The target is a hemerythrin-like domain-containing protein from Actinomycetes.

Target sequence: MTVLLPGQAAAPEGPADLRMMYVMHHGFRRDLTHFCIAVRRTPFSDGRTWRALLARWDLVSTVLHDHHHKEDVVLWPLLRMRAEADGDAHALAVLDAMDTEHDQIDPLLLRVRAGLEAMTIGAGTPDRETLTLAVDEAYAGLTGHLSHEERDANVVLQARIGGEEWDHLERTKLRGGMSARELTQMLPWAFKDLPDPMASELLAEAPLPLRAMLRIGRRRFQRLDDAAFVAVPAGTTVGTSLVR

Starting minibinder sequence: DIMEDIYDFLEAMMEVKEAEDAKELRKQYAEKVEEYREENSGDDEESEELEDLLDIILDQFDTLIERLENQ

Backbone model:
């Protein structure tokens, strides 16, 4: 019985333990919400915060690109092969949509980055308006894609990948494809704002070195996160009204 | 430097399958830690955090070995 984190559209039943995928999706929605607020509220003259926001955007962009890359190279091809063997045209259409949506997201991320970079060098009101639109478009595009994956692609997954097979893929091809340095950067990001019982359960089940990696990366991540999101109210959650 | 070694040991810990290999890896790690401690005597906040990390990883080796022995 999977507990949905804020904003998540569905958790289809099945043998694969997708909790870590849903933790990643939580982090993406969380960050985009925080960026929507931060770009509106950060003073023009606060160059230190704009530079931190740019660095923080590069962090989430790197994590998102790695997440999508592994889906594109490992997961979707496996599901497509099995859906073809089943003659399941609907599943194939869902997987085609996942590929298309990944391609549509990349330019949205680049536009946000360009807008953040402009703010670091003394941009003004028209540049903030352009950036705000870009972040809003990235938010809508990404959250729509994540919801589509949760509602539909994960049904395809749960029908075609067993529990032991999923655990093996996650260990060897998904998480296992990351270096210790990459995991050290990603883990504090992934665990930010998780309910304590969920975080504890995931860590108790995780390979022992991941606890050390989380500890190594936590302080540096916290410093960046605090610096970037100084204008975002504490306790801000996914779906907080962006118009006030 | 010691952080590069830590990353290498953490990656090796992820892959080890046999208790005897884990014991050998632990021995290598402990030797590296002792070399670091002989060459470094800082007592500032960063040094304390690193020393705590070094001990935590050693405890993780002990836990890993126990798990592999009980399979």
């Amino acid at each position: 019985m999977t507990v949905l984190l804020p904003g998540q559209a569905a958790a289809p039943e099945g043998p694969a333990d997708l909790r870590m995928m849903y933790v990643m999706h939580h982090g993406f929605r969380r960050d985009l919400t925080h960026f929507c607020i931060a770009v509106r509220r950060t003073p023009f003259s606060d160059g230190r915060t704009w530079r931190a926001l740019l660095a923080r955007w590069d962090l989430v962009s790197t994590v998102l690109h790695d997440h999508h890359h592994k889906e594109d190279v490992v997961l979707w091809p496996l599901l497509r092969m099995r859906a073809e063997a089943d003659g399941d045209a609907h599943a194939l259409a869902v997987l085609d949509a996942m590929d298309t949506e990944h391609d549509q997201i990349d330019p949205l991320l680049l536009r946000v980055r360009a807008g953040l970079e402009a703010m670091t060098i003394g941009a003004g009101t028209p540049d903030r308006e352009t950036l705000t639109l870009a972040v809003d478009e990235a938010y809508a595009g990404l959250t729509g894609h994540l919801s589509h994956e949760e509602r539909d692609a994960n049904v395809v997954l749960q029908a075609r990948i067993g529990g032991e097979e999923w655990d093996h893929l996650e260990r060897t091809k998904l998480r296992g494809g990351m270096s210790a340095r990459e995991l050290t950067q990603m883990l504090p990001w992934a665990f930010k704002d998780l309910p304590d019982p969920m975080a504890s359960e995931l860590l108790a089940e995780a390979p022992l070195p991941l606890r050390a990696m989380l500890r190594i990366g936590r302080r540096r991540f916290q410093r960046l996160d605090d610096a970037a999101f100084v204008a975002v109210p504490a306790g801000t959650t996914v779906g907080t009204s962006l118009v006030r | 430097d010691i952080m590069e070694d830590i990353y290498d040991f953490l990656e090796a810990m992820m892959e080890v399958k046999e208790a005897e290999d884990a014991k050998e890896l632990r021995k290598q790690y402990a030797e590296k830690v002792e070399e670091y401690r002989e060459e470094n005597s800082g007592d500032d906040e960063e040094s304390e955090e690193l020393e705590d990390l070094l001990d935590i990883i050693l405890d993780q080796f002990d836990t890993l070995i126990e798990r592999l022995e009980n399979q």

Every structure here is a computed model, so read each effect on binding as a prediction rather than a measurement.

The first variant swaps Y to L at position 7, on helix 1 of the binder. In the starting design, which is our incumbent for now, Y7 lies against the target's A180, R181, T184 and I216. The swap makes predicted binding much weaker. The model no longer settles on a reliable placement for the binder, so there are no new contacts to read. Leucine is hydrophobic, but it probably lacks the reach and the broad face that let tyrosine cover this patch.

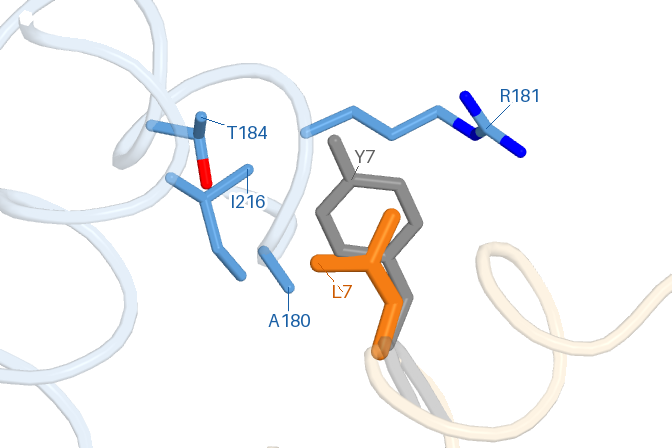
Y to L at binder position 7, with the variant laid onto the earlier design's pose near target A180, R181, T184 and I216; the old side chain is gray, the new one orange and the target's residues blue. Each close-up shows one of several predicted models, with close polar atoms joined by dashes; the discussion ignores those that don't recur across predictions.

Next comes Y to I at position 7, replacing the same ring between the target's A180, R181, T184 and I216. In this variant, the modelled bond with the target is far weaker than in the incumbent. Again no trustworthy docking emerges. Isoleucine branches close to the backbone and leucine farther out, yet both fare badly, which suggests that the trouble is the missing tyrosine more than the shape of its replacement.

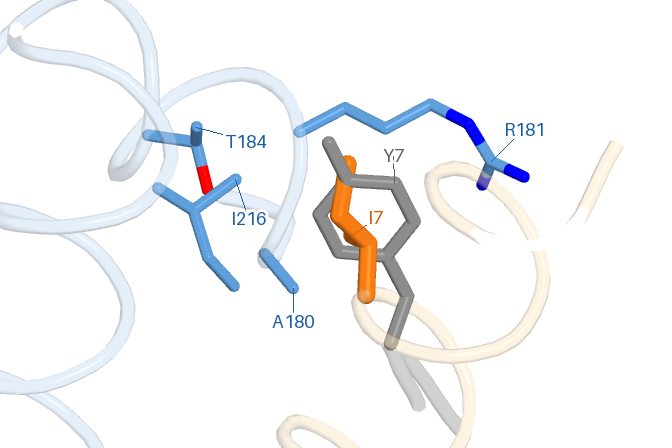
Y to I at binder position 7, with target A180, R181, T184 and I216.

Over on the binder's helix 3, we have L to W at position 53, where the leucine rests on target I216. The binder with this swap is predicted to roughly match the incumbent, and the leucine stays. W53 still sits on I216, but the contacts around it shift. Binder E49 gains a salt bridge to target R223, and binder Q60 comes up against target A212. Meanwhile, the binder's M3 and Y7 lose touch with I216, and its L10 with A212. My reading is that the bulky indole fits at the expense of helix 1, so gains and losses cancel.

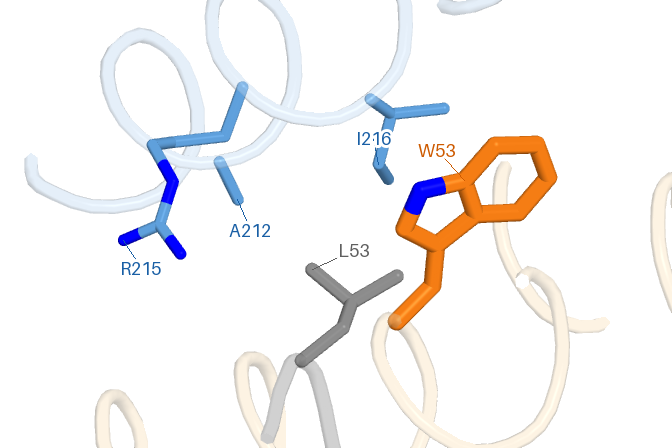
L to W at binder position 53, with target A212, R215 and I216.

One turn along that helix is I to Y at position 56. The isoleucine leans on target R215. For this binder, the swap is predicted to help binding a great deal, and the variant becomes the incumbent. Y56 keeps the contact with R215 and extends to target A212. An aromatic ring can lie along an arginine side chain, and alanine's small methyl leaves room beside it, so the tyrosine probably covers surface that isoleucine could not reach. The variants that follow all carry Y56.

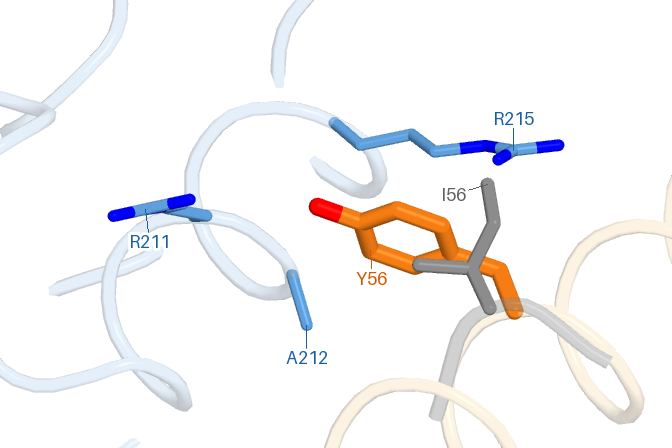
I to Y at binder position 56, with target R211, A212 and R215.

Near the binder's N terminus, the swap is M to L at position 3, where methionine packs against target I216. Binding-wise, the variant is predicted to be impaired, and it is dropped. L3 only grazes I216. The two side chains are similarly hydrophobic, but methionine is longer and more flexible, and it seems to need that length to get to the target.

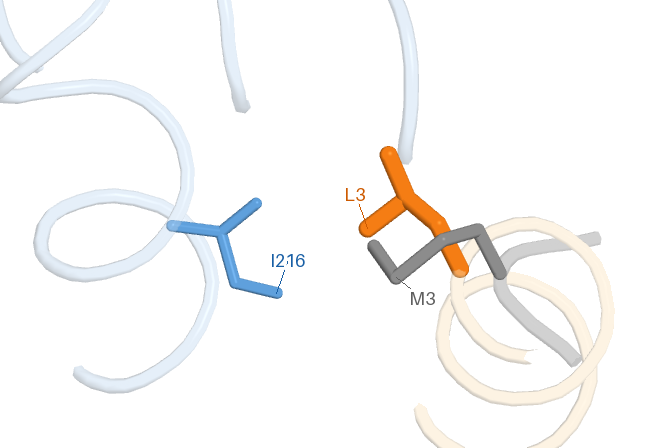
M to L at binder position 3, with target I216.

We return to the tyrosine that contacts target A180, R181, T184 and I216, with Y to Q at position 7. This makes computed binding far weaker, and the binder's placement once more becomes uncertain. Glutamine offers a polar tip and some length, but it stands in for tyrosine no better than the aliphatic residues do. All three replacements lack a large, flat ring, so I take that to be the likely requirement, though these swaps cannot separate the ring's contribution from the hydroxyl's.

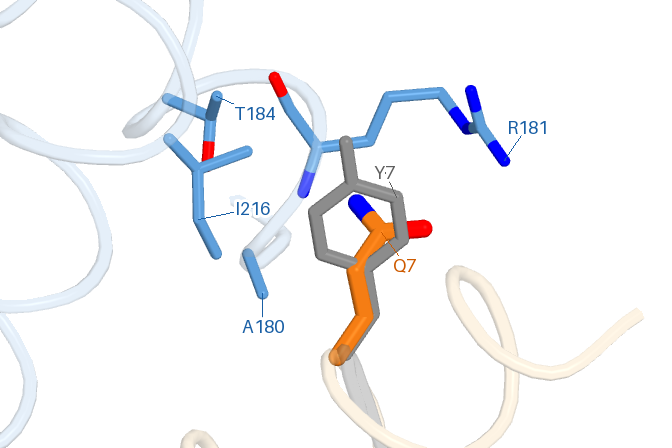
Y to Q at binder position 7, with the variant laid onto the earlier design's pose near target A180, R181, T184 and I216.

Toward the far end of helix 3 is T to S at position 63, where the threonine touches target L208. In the serine variant, the predicted bond with the target is weaker than in the incumbent, so threonine is kept. S63 hardly reaches L208. Serine retains the hydroxyl and gives up the methyl, which points to that small nonpolar group as the useful part against the target's leucine.

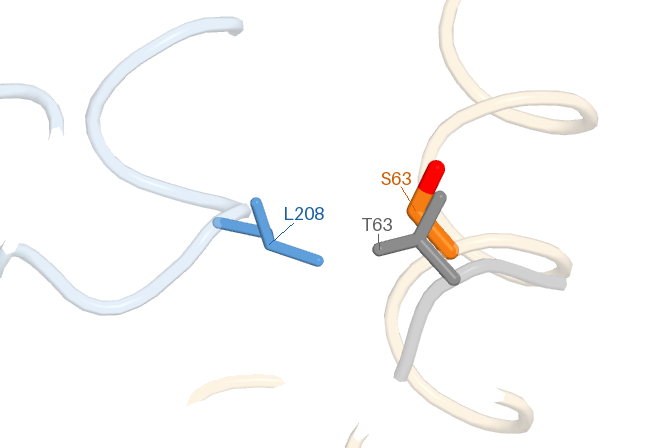
T to S at binder position 63, with target L208.

The neighboring turn gets Q to N at position 60. In the starting design, Q60 hydrogen-bonds to the backbone of target L208, but in the incumbent it only brushes L208 and R211. The binder with asparagine is expected to perform about as well as the incumbent, and does not replace it. N60 does settle against L208. Still, one polar amide has replaced another next to a hydrophobic side chain, which plausibly explains why the closer contact buys nothing.

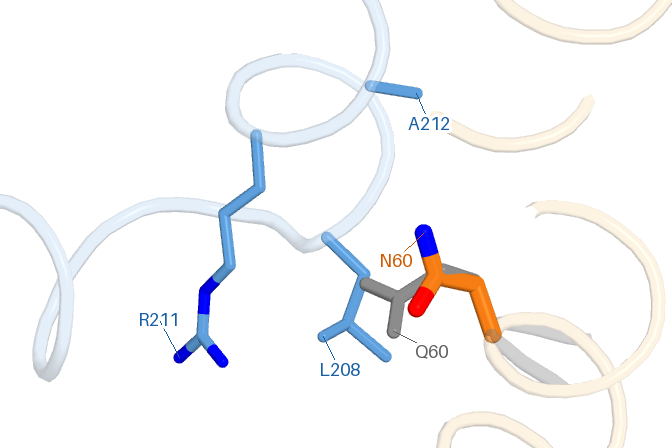
Q to N at binder position 60, with target L208, R211 and A212.

Back on helix 1, take M to L at position 13, where the methionine sits on target P209. For this binder, the swap hinders predicted binding and is set aside. L13 still meets P209, and binder L53 even picks up a contact with target R215, so the contacts do not explain the loss. Methionine may simply mold to the proline ring better than a branched side chain can, but that is a guess.

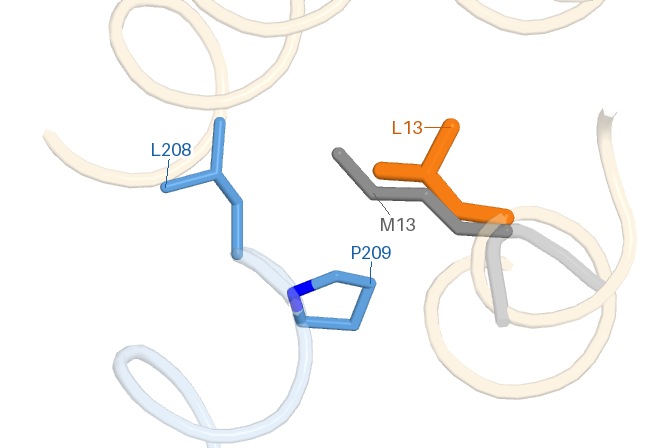
M to L at binder position 13, with target L208 and P209.

Now consider Q to L at position 60, replacing the glutamine that skims target L208 and R211. Binding-wise, this variant is predicted to be improved, and it takes over as the incumbent. L60 packs against both L208 and A212 of the target. Its neighbors on the binder also draw in, Y56 reaching target R211 and I57 reaching A212. Since asparagine also touches L208 without any benefit, the gain probably comes from putting a nonpolar side chain on this nonpolar patch. Both Y56 and L60 are carried forward from here.

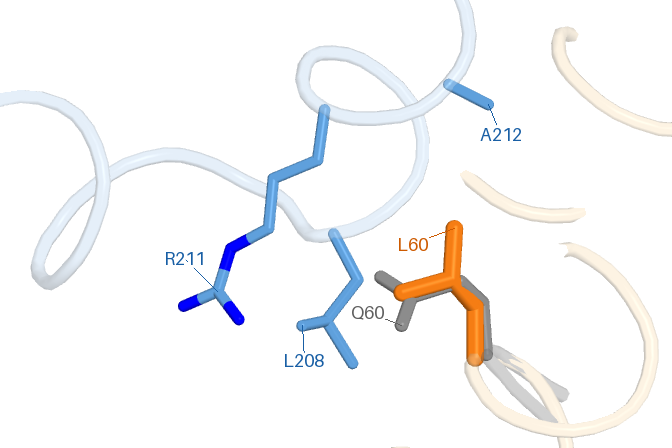
Q to L at binder position 60, with target L208, R211 and A212.

Earlier in helix 3 comes D to S at position 52, where the aspartate makes only glancing contact with target R215. The swap makes essentially no difference to modelled binding, and the incumbent stands. S52 forms a hydrogen bond to R215, but the binder also loses a negative charge near that arginine. The two effects may offset each other, or a hydrogen bond that competes with water may just be worth little here.

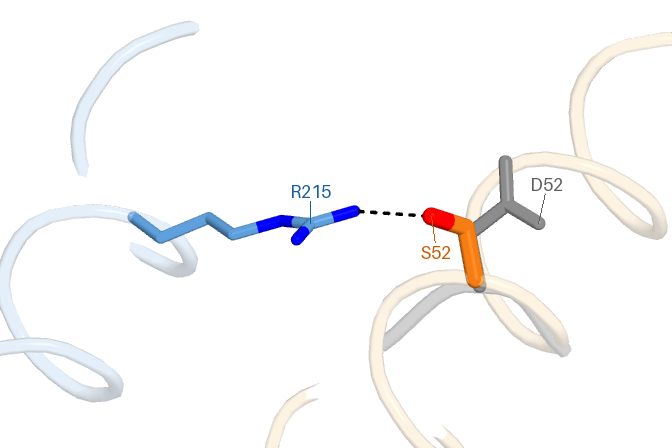
D to S at binder position 52, with target R215.

On helix 1, the next swap is E to V at position 15, a glutamate with no lasting contact with the target. In the valine variant, the computed bond with the target is about as strong as in the incumbent, and the swap is not taken up. V15 does not engage the target either. Added hydrophobicity presumably does nothing for binding when there is no surface to bury it against.

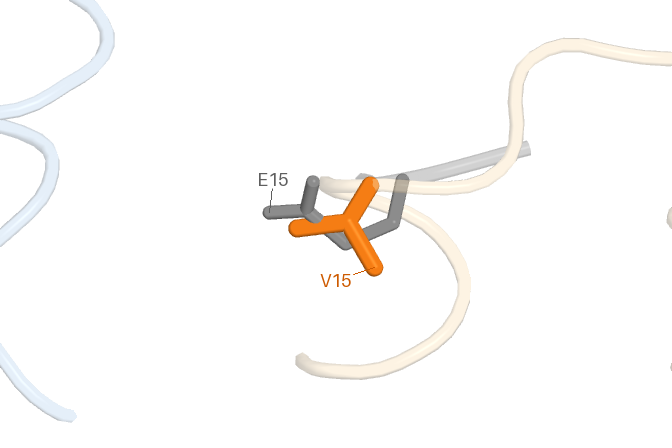
E to V at binder position 15, with no target residue close enough to be drawn.

In the loop leading into the binder's helix 3, we have G to S at position 42. The glycine makes no persistent contact with the target. The binder with serine is predicted to be on a par with the incumbent, which remains in place. S42 is likewise clear of the interface, and the loop apparently accepts a small side chain without disturbing the binding helices.

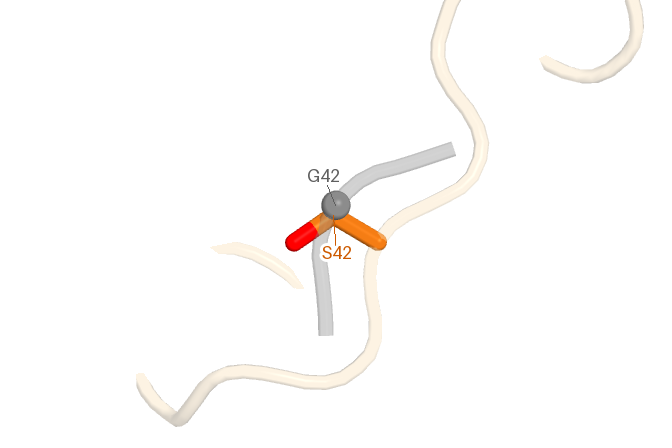
G to S at binder position 42, with no target residue close enough to be drawn.

Then there is E to F at position 11, on helix 1. The glutamate packs against target A180 and hydrogen-bonds to its backbone. For this binder, the swap is predicted to hinder binding, so E11 is retained. F11 finds no stable contact with the target. A180 lies at the start of a target helix, where backbone NH groups are often free to pair with a carboxylate. Phenylalanine cannot make that bond, and it appears to get no packing in return.

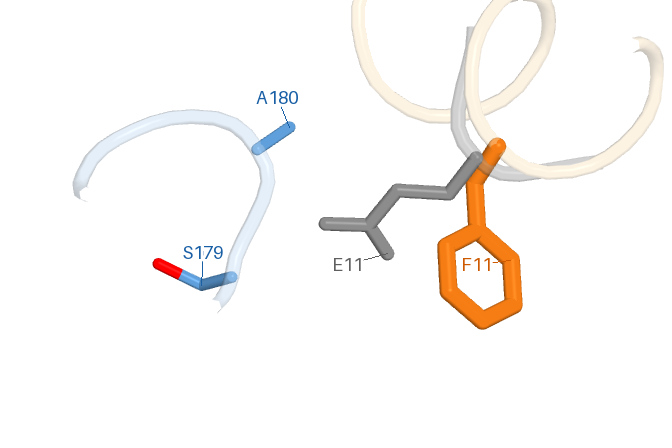
E to F at binder position 11, with target S179 and A180.

At the very tip of the binder, the swap is D to G at position 1, where the aspartate has no steady partner on the target. Binding-wise, the variant is predicted to be about unchanged, and it is not adopted. G1 stays off the target too, as one might expect of a terminal residue that is probably mobile.

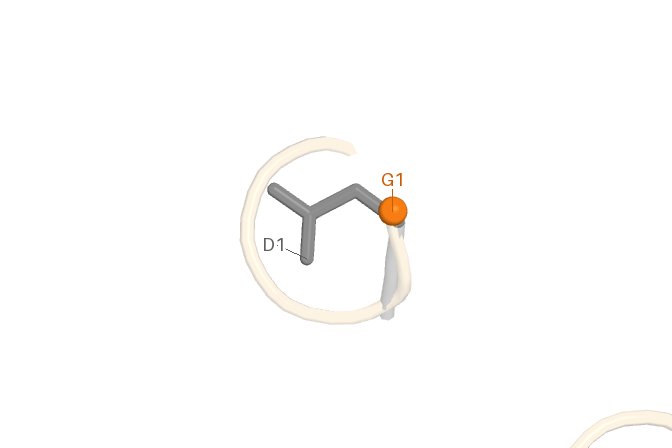
D to G at binder position 1, with no target residue close enough to be drawn.

The best design overall is therefore the one with I to Y at position 56 and Q to L at position 60. Its predicted binding is far stronger than the starting design's, and its interface is modelled with confidence.

Final sequence: DIMEDIYDFLEAMMEVKEAEDAKELRKQYAEKVEEYREENSGDDEESEELEDLLDYILDLFDTLIERLENQ

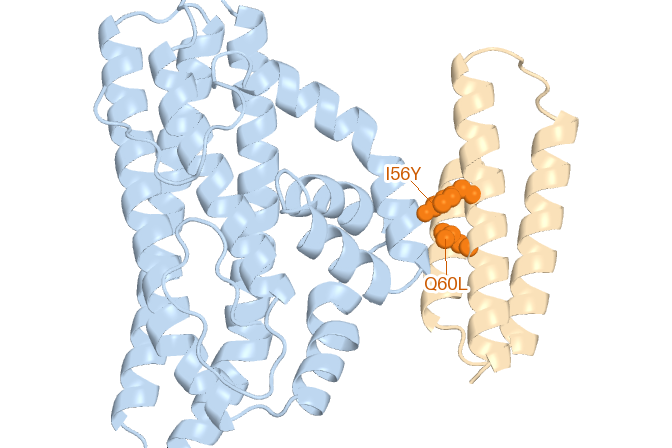
The whole final complex, with the target pale blue, the binder pale orange and the side chains that differ from the start shown as orange spheres.

What the predictions favor for this target is close, largely nonpolar packing by two binder helices across its stretch from P207 to I216, extending to A180, R181 and T184. On helix 1, they favor tyrosine at position 7 above all, with methionines at 3 and 13 against target I216 and P209, and a glutamate at 11 to bond with the A180 backbone. Binder L10 and M14 complete the cover around target P209, though neither is varied here. On helix 3, they favor a tyrosine at 56 spanning target R211, A212 and R215, a leucine at 60 on L208 and A212, and threonine's methyl at 63 against L208. Leucine is enough at 53. Salt bridges from binder E4 to target R181 and from binder E49 to target R219 flank this core, while binder R67 touches target L208 but sits near the like-charged R211; the worth of these charges is untested.

The models argue against giving up the ring at 7, shortening the side chains at 3 or 63, trading methionine for leucine at 13, or exchanging the hydrogen bond at 11 for hydrophobic bulk. They show no reward for extra size at 53, a serine hydrogen bond at 52, or the swaps at 1, 15 and 42, which do not engage the target. The predicted gains come where a loosely fitting side chain gives way to one that covers more of the surface around the target's A212.